The target was the transcription factor TFIIB cyclin-like domain-containing protein from an unclassified Thermoproteus, possibly a single domain of it.

Target sequence: MDAPGYILNTSIKVLESIDKRKIQGKNPRVVAGTIFYLVSNRYGLSYDKNNIAKRLNISKLSIRDTAVYLKKICKELR

Starting nanobody, numbered sequentially along the chain: QVQLQESGGGLVQAGGSLRLSCAASAAISSSWFVGWYRQAPGKERAAAAAADGDSPYNAADSVKGRFTISRDNAKNTVYLQMNSLKPEDTAVYYCAAAESGRLGPQYWGQGTQVTVSS

All structures and outcomes here were predicted by computation, not measured, and real binding may differ.

## Trial 1: Phe33 and Asn58

The binder's Phe33, in CDR1, was changed to Leu, and Asn58, in CDR2, to Tyr. Phe33 had rested against target Tyr6 and Tyr43, while Asn58 had no consistent partner. The variant was predicted to be less able to bind. It could not be placed reliably on the target, and neither edit could be blamed individually.

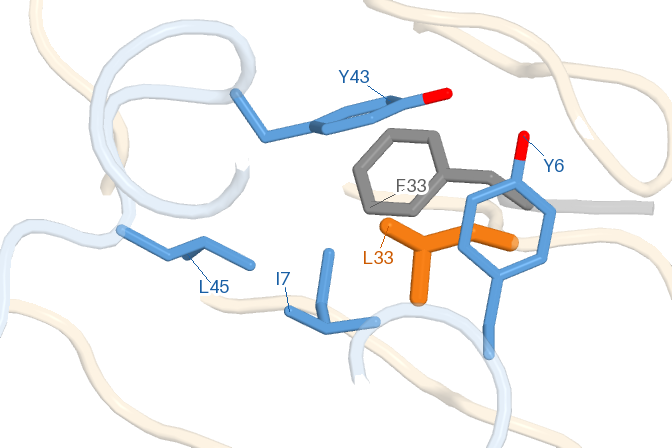
Phe33 to Leu near target Tyr6, Ile7, Tyr43 and Leu45, with the old side chain gray, the new one orange and the target's residues blue. Here and below, any dashes link polar atoms that lie close in one sampled model; some don't hold up in repeat predictions, and the text doesn't count them.

## Trial 2: Phe33

Phe33 to Leu was tried alone, replacing the ring that touched both target tyrosines. The predicted result was a large loss of binding. No dependable complex emerged, which suggested that leucine could not supply the broad, flat surface these aromatic partners needed.

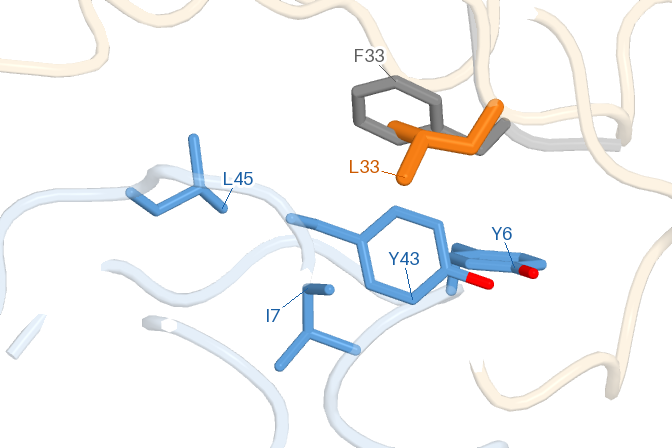
Phe33 to Leu, with target Tyr6, Ile7, Tyr43 and Leu45.

## Trial 3: Glu99 and Leu103

In CDR3, Glu99 became His and Leu103 became Ile. The backbone of Glu99 had hydrogen-bonded to target Tyr6, and Leu103 had touched target Val14 and Glu76. Against the reference (the best design so far), the modelled hold was looser. The binding position was uncertain. Isoleucine branches closer to the backbone and may have fitted poorly, but the histidine could also have been responsible.

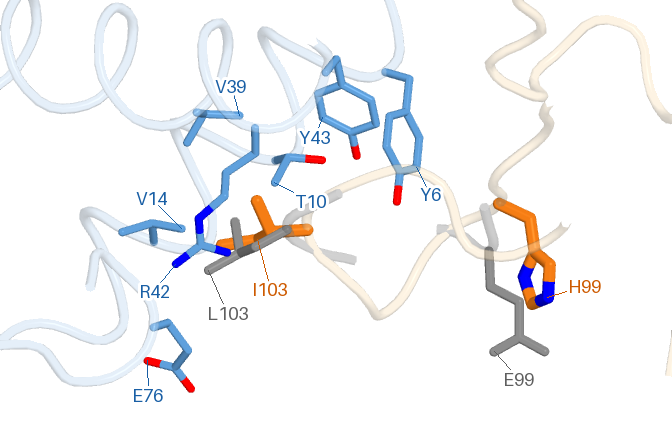
Leu103 to Ile and Glu99 to His, with target residues including Tyr6, Val14 and Glu76.

## Trial 4: Four CDR3 positions

The edits were Ser100 to Thr, Gly101 to Ser, Leu103 to Asn and Gly104 to Asp. Ser100 had hydrogen-bonded to target Lys13, and the Gly104 backbone to target Tyr43. Gly101 had grazed target Tyr6, Thr10 and Lys13, and Leu103 had met Val14 and Glu76. The variant was expected to be much less able to bind, and it lacked a reliable placement. Making position 103 polar was one plausible cause among several.

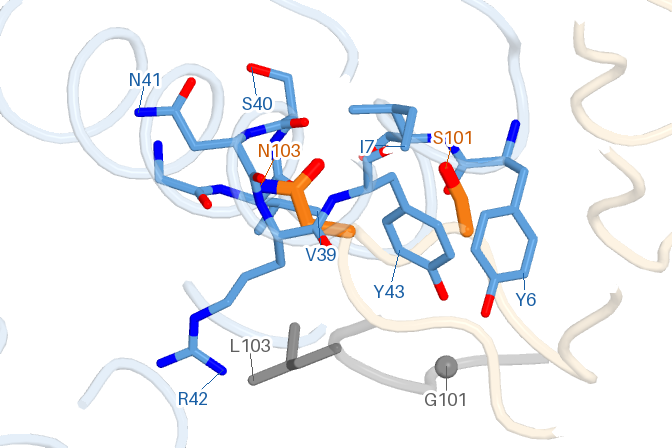
Leu103 to Asn and Gly101 to Ser, laid onto the earlier design's pose, with target Tyr6, Ile7 and Leu38 through Tyr43.

## Trial 5: Positions in all three loops

Ser30 became Asp, Asp54 became Ser, Asn58 became Tyr and Pro105 became Leu. Only Pro105 had a steady partner, target Tyr43. The prediction was a gain in binding, and this variant became the reference.

The binder shifted, and Tyr58 lay against target Pro4, Leu45 and Tyr47 while hydrogen-bonding to the backbone of Ser46. Phe33 also reached target Pro4, Ile7 and Leu45, although binder Asp52 and Tyr57 gave up some packing. Leu105 still met target Tyr43, Ser54 brushed target Gly5, and Asp30 had no steady contact. Tyrosine's ring and hydroxyl seemed suited to this largely nonpolar patch, but the four edits shared the credit.

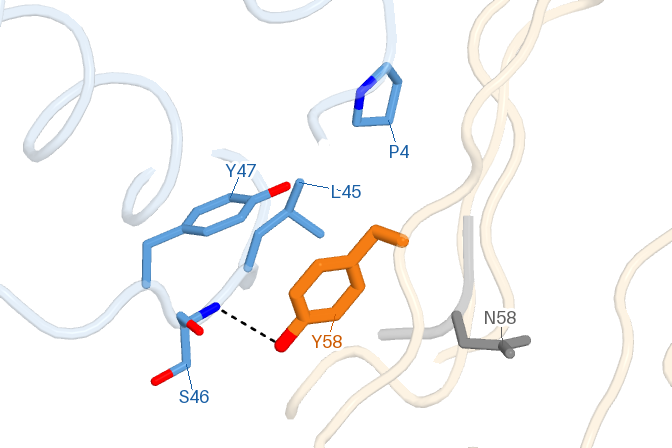
Asn58 to Tyr, with target Pro4, Leu45, Ser46 and Tyr47.

## Trial 6: Ser31 and CDR3

The edits were Ser31 to Tyr, Leu103 to Trp, Gly104 to Ser and Leu105 to Ile. Ser31 had grazed target Tyr6, and Leu103 had contacted target Arg42, Tyr43 and Glu76. Gly104 had bonded through its backbone to Tyr43, which Leu105 also touched. The computed hold was far looser than that of the reference. No trustworthy arrangement was found. The large new rings may have crowded the interface, though no edit was isolated.

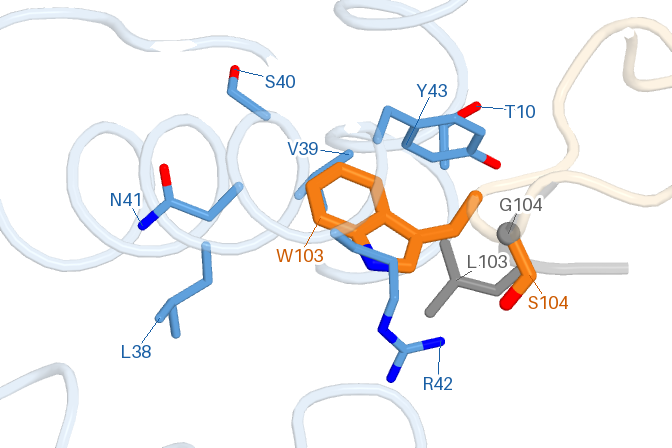
Leu103 to Trp and Gly104 to Ser, laid onto the earlier design's pose, with target Thr10 and Leu38 through Tyr43.

## Trial 7: Phe33

Phe33, now in contact with target Pro4, Tyr6, Ile7, Tyr43 and Leu45, was changed to Val. This was predicted to leave the binder far less able to bind. As with leucine, the complex was poorly defined, probably because a smaller aliphatic side chain could not span this hydrophobic cluster.

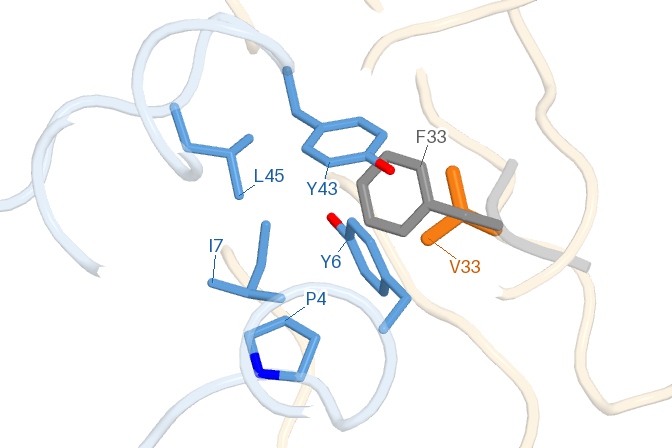
Phe33 to Val, with target Pro4, Tyr6, Ile7, Tyr43 and Leu45.

## Trial 8: Leu103

Leu103, lying against target Arg42, Tyr43 and Glu76, became Glu. The forecast was a large loss of binding. The binder found no reliable position. Despite the nearby arginine, a carboxylate probably sacrificed nonpolar packing and may have been repelled by Glu76.

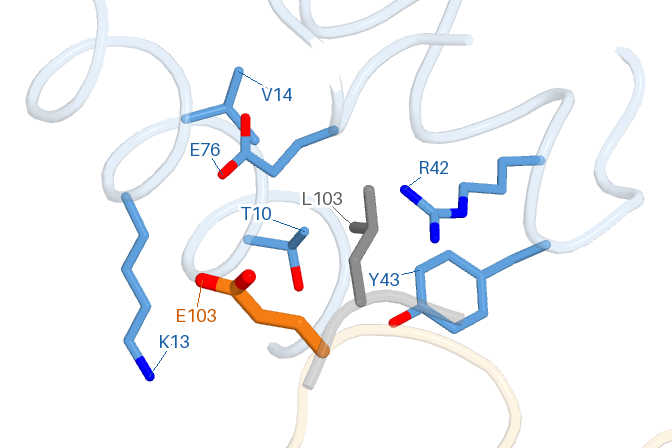
Leu103 to Glu, with target residues including Arg42, Tyr43 and Glu76.

## Trial 9: Ser100 and Leu103

Ser100, which only brushed target Tyr6, became Asp. Leu103, beside target Arg42, Tyr43 and Glu76, became Phe. The modelled hold was neither clearly firmer nor looser, and the reference was kept. Phe103 met target Thr10, Arg42 and Glu76, while Asp100 grazed target Tyr6 and Lys13. A nonpolar ring seemed tolerable at 103, unless the two edits offset each other.

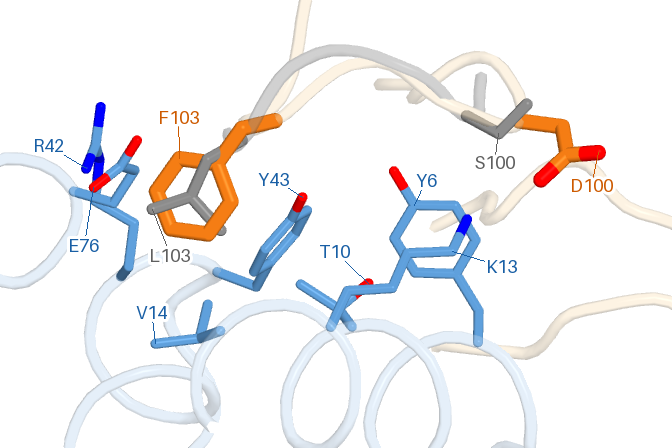
Leu103 to Phe and Ser100 to Asp, with target residues including Thr10, Lys13, Arg42 and Glu76.

## Trial 10: Ser100

Ser100, with its light contact to target Tyr6, was changed to Pro. The variant was expected to be about as able to bind, and was not carried forward. Proline touched Tyr6 just as lightly, suggesting that this side chain contributed little.

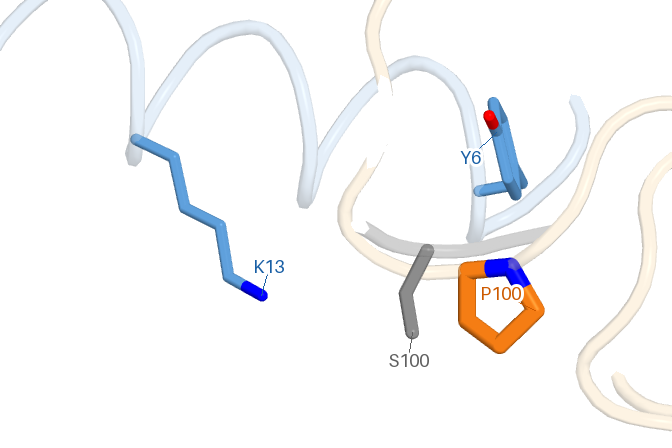
Ser100 to Pro, with target Tyr6 and Lys13.

## Trial 11: Tyr58

Tyr58 became Ala. Its ring had covered target Pro4, Leu45 and Tyr47, and it had bonded to the Ser46 backbone. The prediction was a loss of binding. Ala58 made no lasting contact, and Phe33 lost target Pro4. Binder Tyr57 returned to Pro4 and Leu45 but apparently could not compensate. This single edit supported a real contribution from Tyr58 in trial 5.

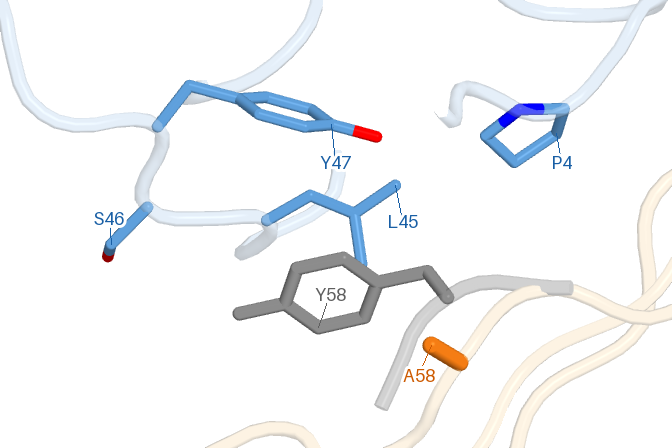
Tyr58 to Ala, with target Pro4, Leu45, Ser46 and Tyr47.

## Trial 12: Ala98

Ala98, in CDR3 and just within reach of target Tyr6 and Tyr43, became Leu. The computed hold was much looser than the reference's. No convincing complex formed in the prediction, perhaps because there was little room beside the two tyrosines. A light contact need not mean space to grow.

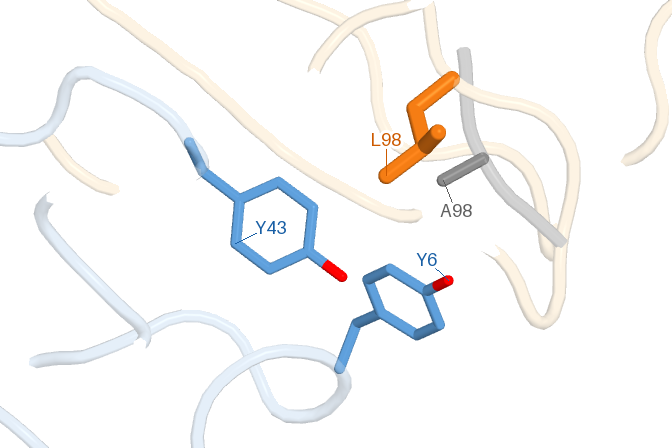
Ala98 to Leu, with target Tyr6 and Tyr43.

## Trial 13: Pro56 and Glu99

Pro56, which rested on target Asp2, became Gly. Glu99, whose backbone bonded to target Tyr6, became Ser. The variant was predicted to be better able to bind and became the reference.

Gly56 skimmed target Asp2, Ala3 and Pro4, and Ser99 kept the backbone bond. Binder Ser54 gained a hydrogen bond to the backbone of target Gly5, and the Tyr57 backbone gained one to target Asp2. A more flexible CDR2 may have settled closer to the target's N-terminus, although Ser99 could also have helped.

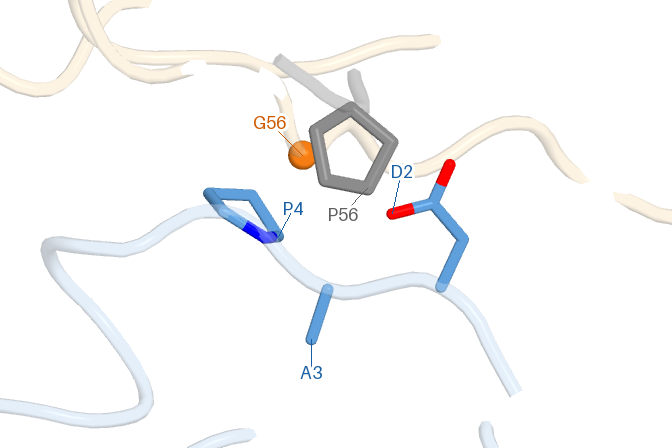
Pro56 to Gly, with target Asp2, Ala3 and Pro4.

## Trial 14: Four starting residues

Ser54 was returned to Asp, Gly56 to Pro, Ser99 to Glu and Leu105 to Pro. Ser54 had bonded to target Gly5, Gly56 had skimmed target residues 2 to 4, and Ser99 and Leu105 had engaged target Tyr6 and Tyr43, respectively. The expected effect on binding was a large loss.

Glu99 and Pro105 kept those contacts, but Pro56 had no steady partner and Asp54 sat close to target Asp2. Phe33 lost target Pro4, Ile7 and Leu45. Repulsion between the aspartates and reduced packing probably outweighed a few new CDR3 contacts, though no single edit could be held responsible.

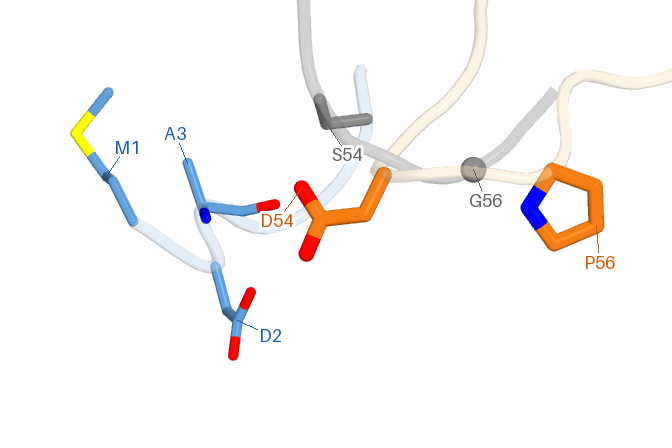
Ser54 to Asp and Gly56 to Pro, with the old binder laid onto the new pose, near target Met1, Asp2 and Ala3.

## Trial 15: Gly104

Gly104, whose backbone bonded to target Tyr43, became Lys. The modelled hold was firmer, and this variant became the reference.

Lys104 itself only brushed target Arg42 and Tyr43, so its own contacts did not explain the gain. Nearby, binder Ala98 packed against Tyr43, the Gly101 backbone bonded to target Tyr6, and Leu103 reached target Val14. The edit may have reseated CDR3, enough to offset a lost backbone bond between binder Ala47 and target Gly44.

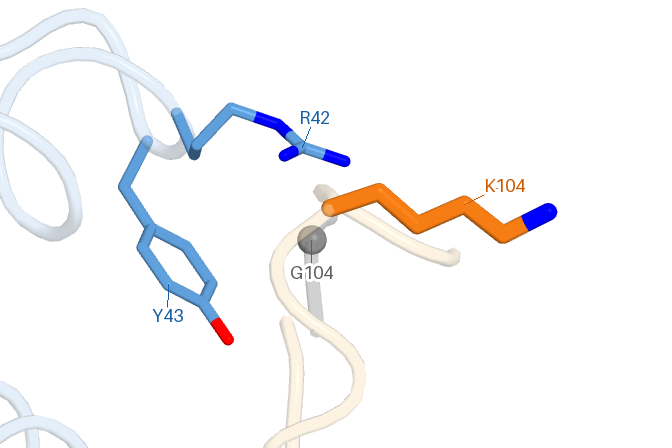
Gly104 to Lys, with target Arg42 and Tyr43.

## Trial 16: Leu103

Leu103 became Tyr. The leucine had nestled among target Val14, Val39, Arg42 and Glu76, with backbone bonds to Arg42 and Tyr43. The variant was predicted to be much less able to bind.

Tyr103 kept both bonds and touched target Thr10, Val14 and Glu76, but no longer packed against Val39 or Arg42. The contacts gained by Ala98 and Gly101 disappeared, though other backbone bonds formed. Since Phe had been tolerated in an earlier setting, the added hydroxyl or the reseated loop may have made this ring a poor fit.

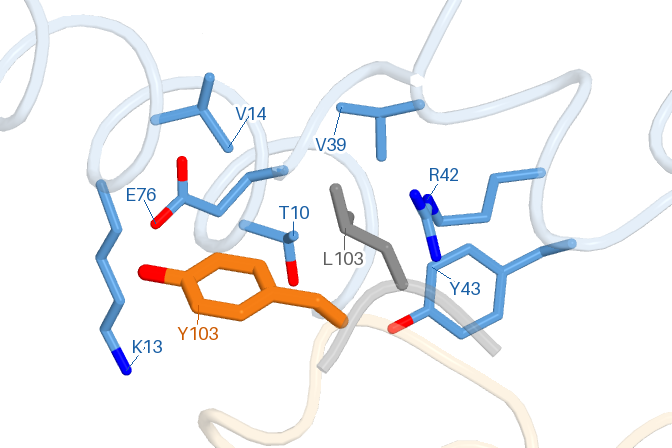
Leu103 to Tyr, with target residues including Thr10, Val14, Val39, Arg42 and Glu76.

## The resulting design

The best design came from trial 15: QVQLQESGGGLVQAGGSLRLSCAASAAISDSWFVGWYRQAPGKERAAAAAADGSSGYYAADSVKGRFTISRDNAKNTVYLQMNSLKPEDTAVYYCAAASSGRLKLQYWGQGTQVTVSS

It carried Ser30 to Asp, Asp54 to Ser, Pro56 to Gly, Asn58 to Tyr, Glu99 to Ser, Gly104 to Lys and Pro105 to Leu. It was predicted to bind far better than the start, with a confidently modelled interface.

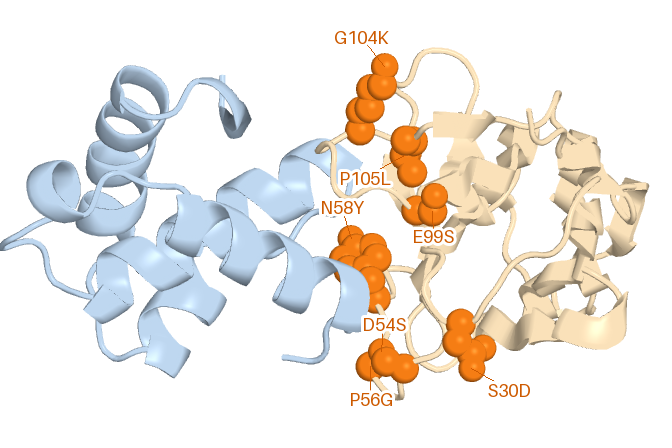
The whole final complex, with the target pale blue, the binder pale orange and side chains that differ from the start as orange spheres.

The predictions favored a binder built around target Tyr6 and Tyr43, with Phe33 contacting both, a small Ala98 beside them, and framework Tyr37 and CDR3 Leu105 against Tyr43. They favored Tyr58 over target Pro4, Leu45 and Tyr47, and nonpolar Leu103 near target Val14 and Val39. Along the target's N-terminus, binder Asp52 and Ser54 supplied hydrogen bonds to the backbone. Ser54 and Gly56 were favored only in combination with other edits, whereas Lys104 helped alone, probably indirectly. Position 100 appeared tolerant.

The predictions argued against smaller side chains at binder positions 33 and 58, added bulk at 98, and Glu or Tyr at 103. More tentatively, they disfavored an acidic residue at 54, near target Asp2.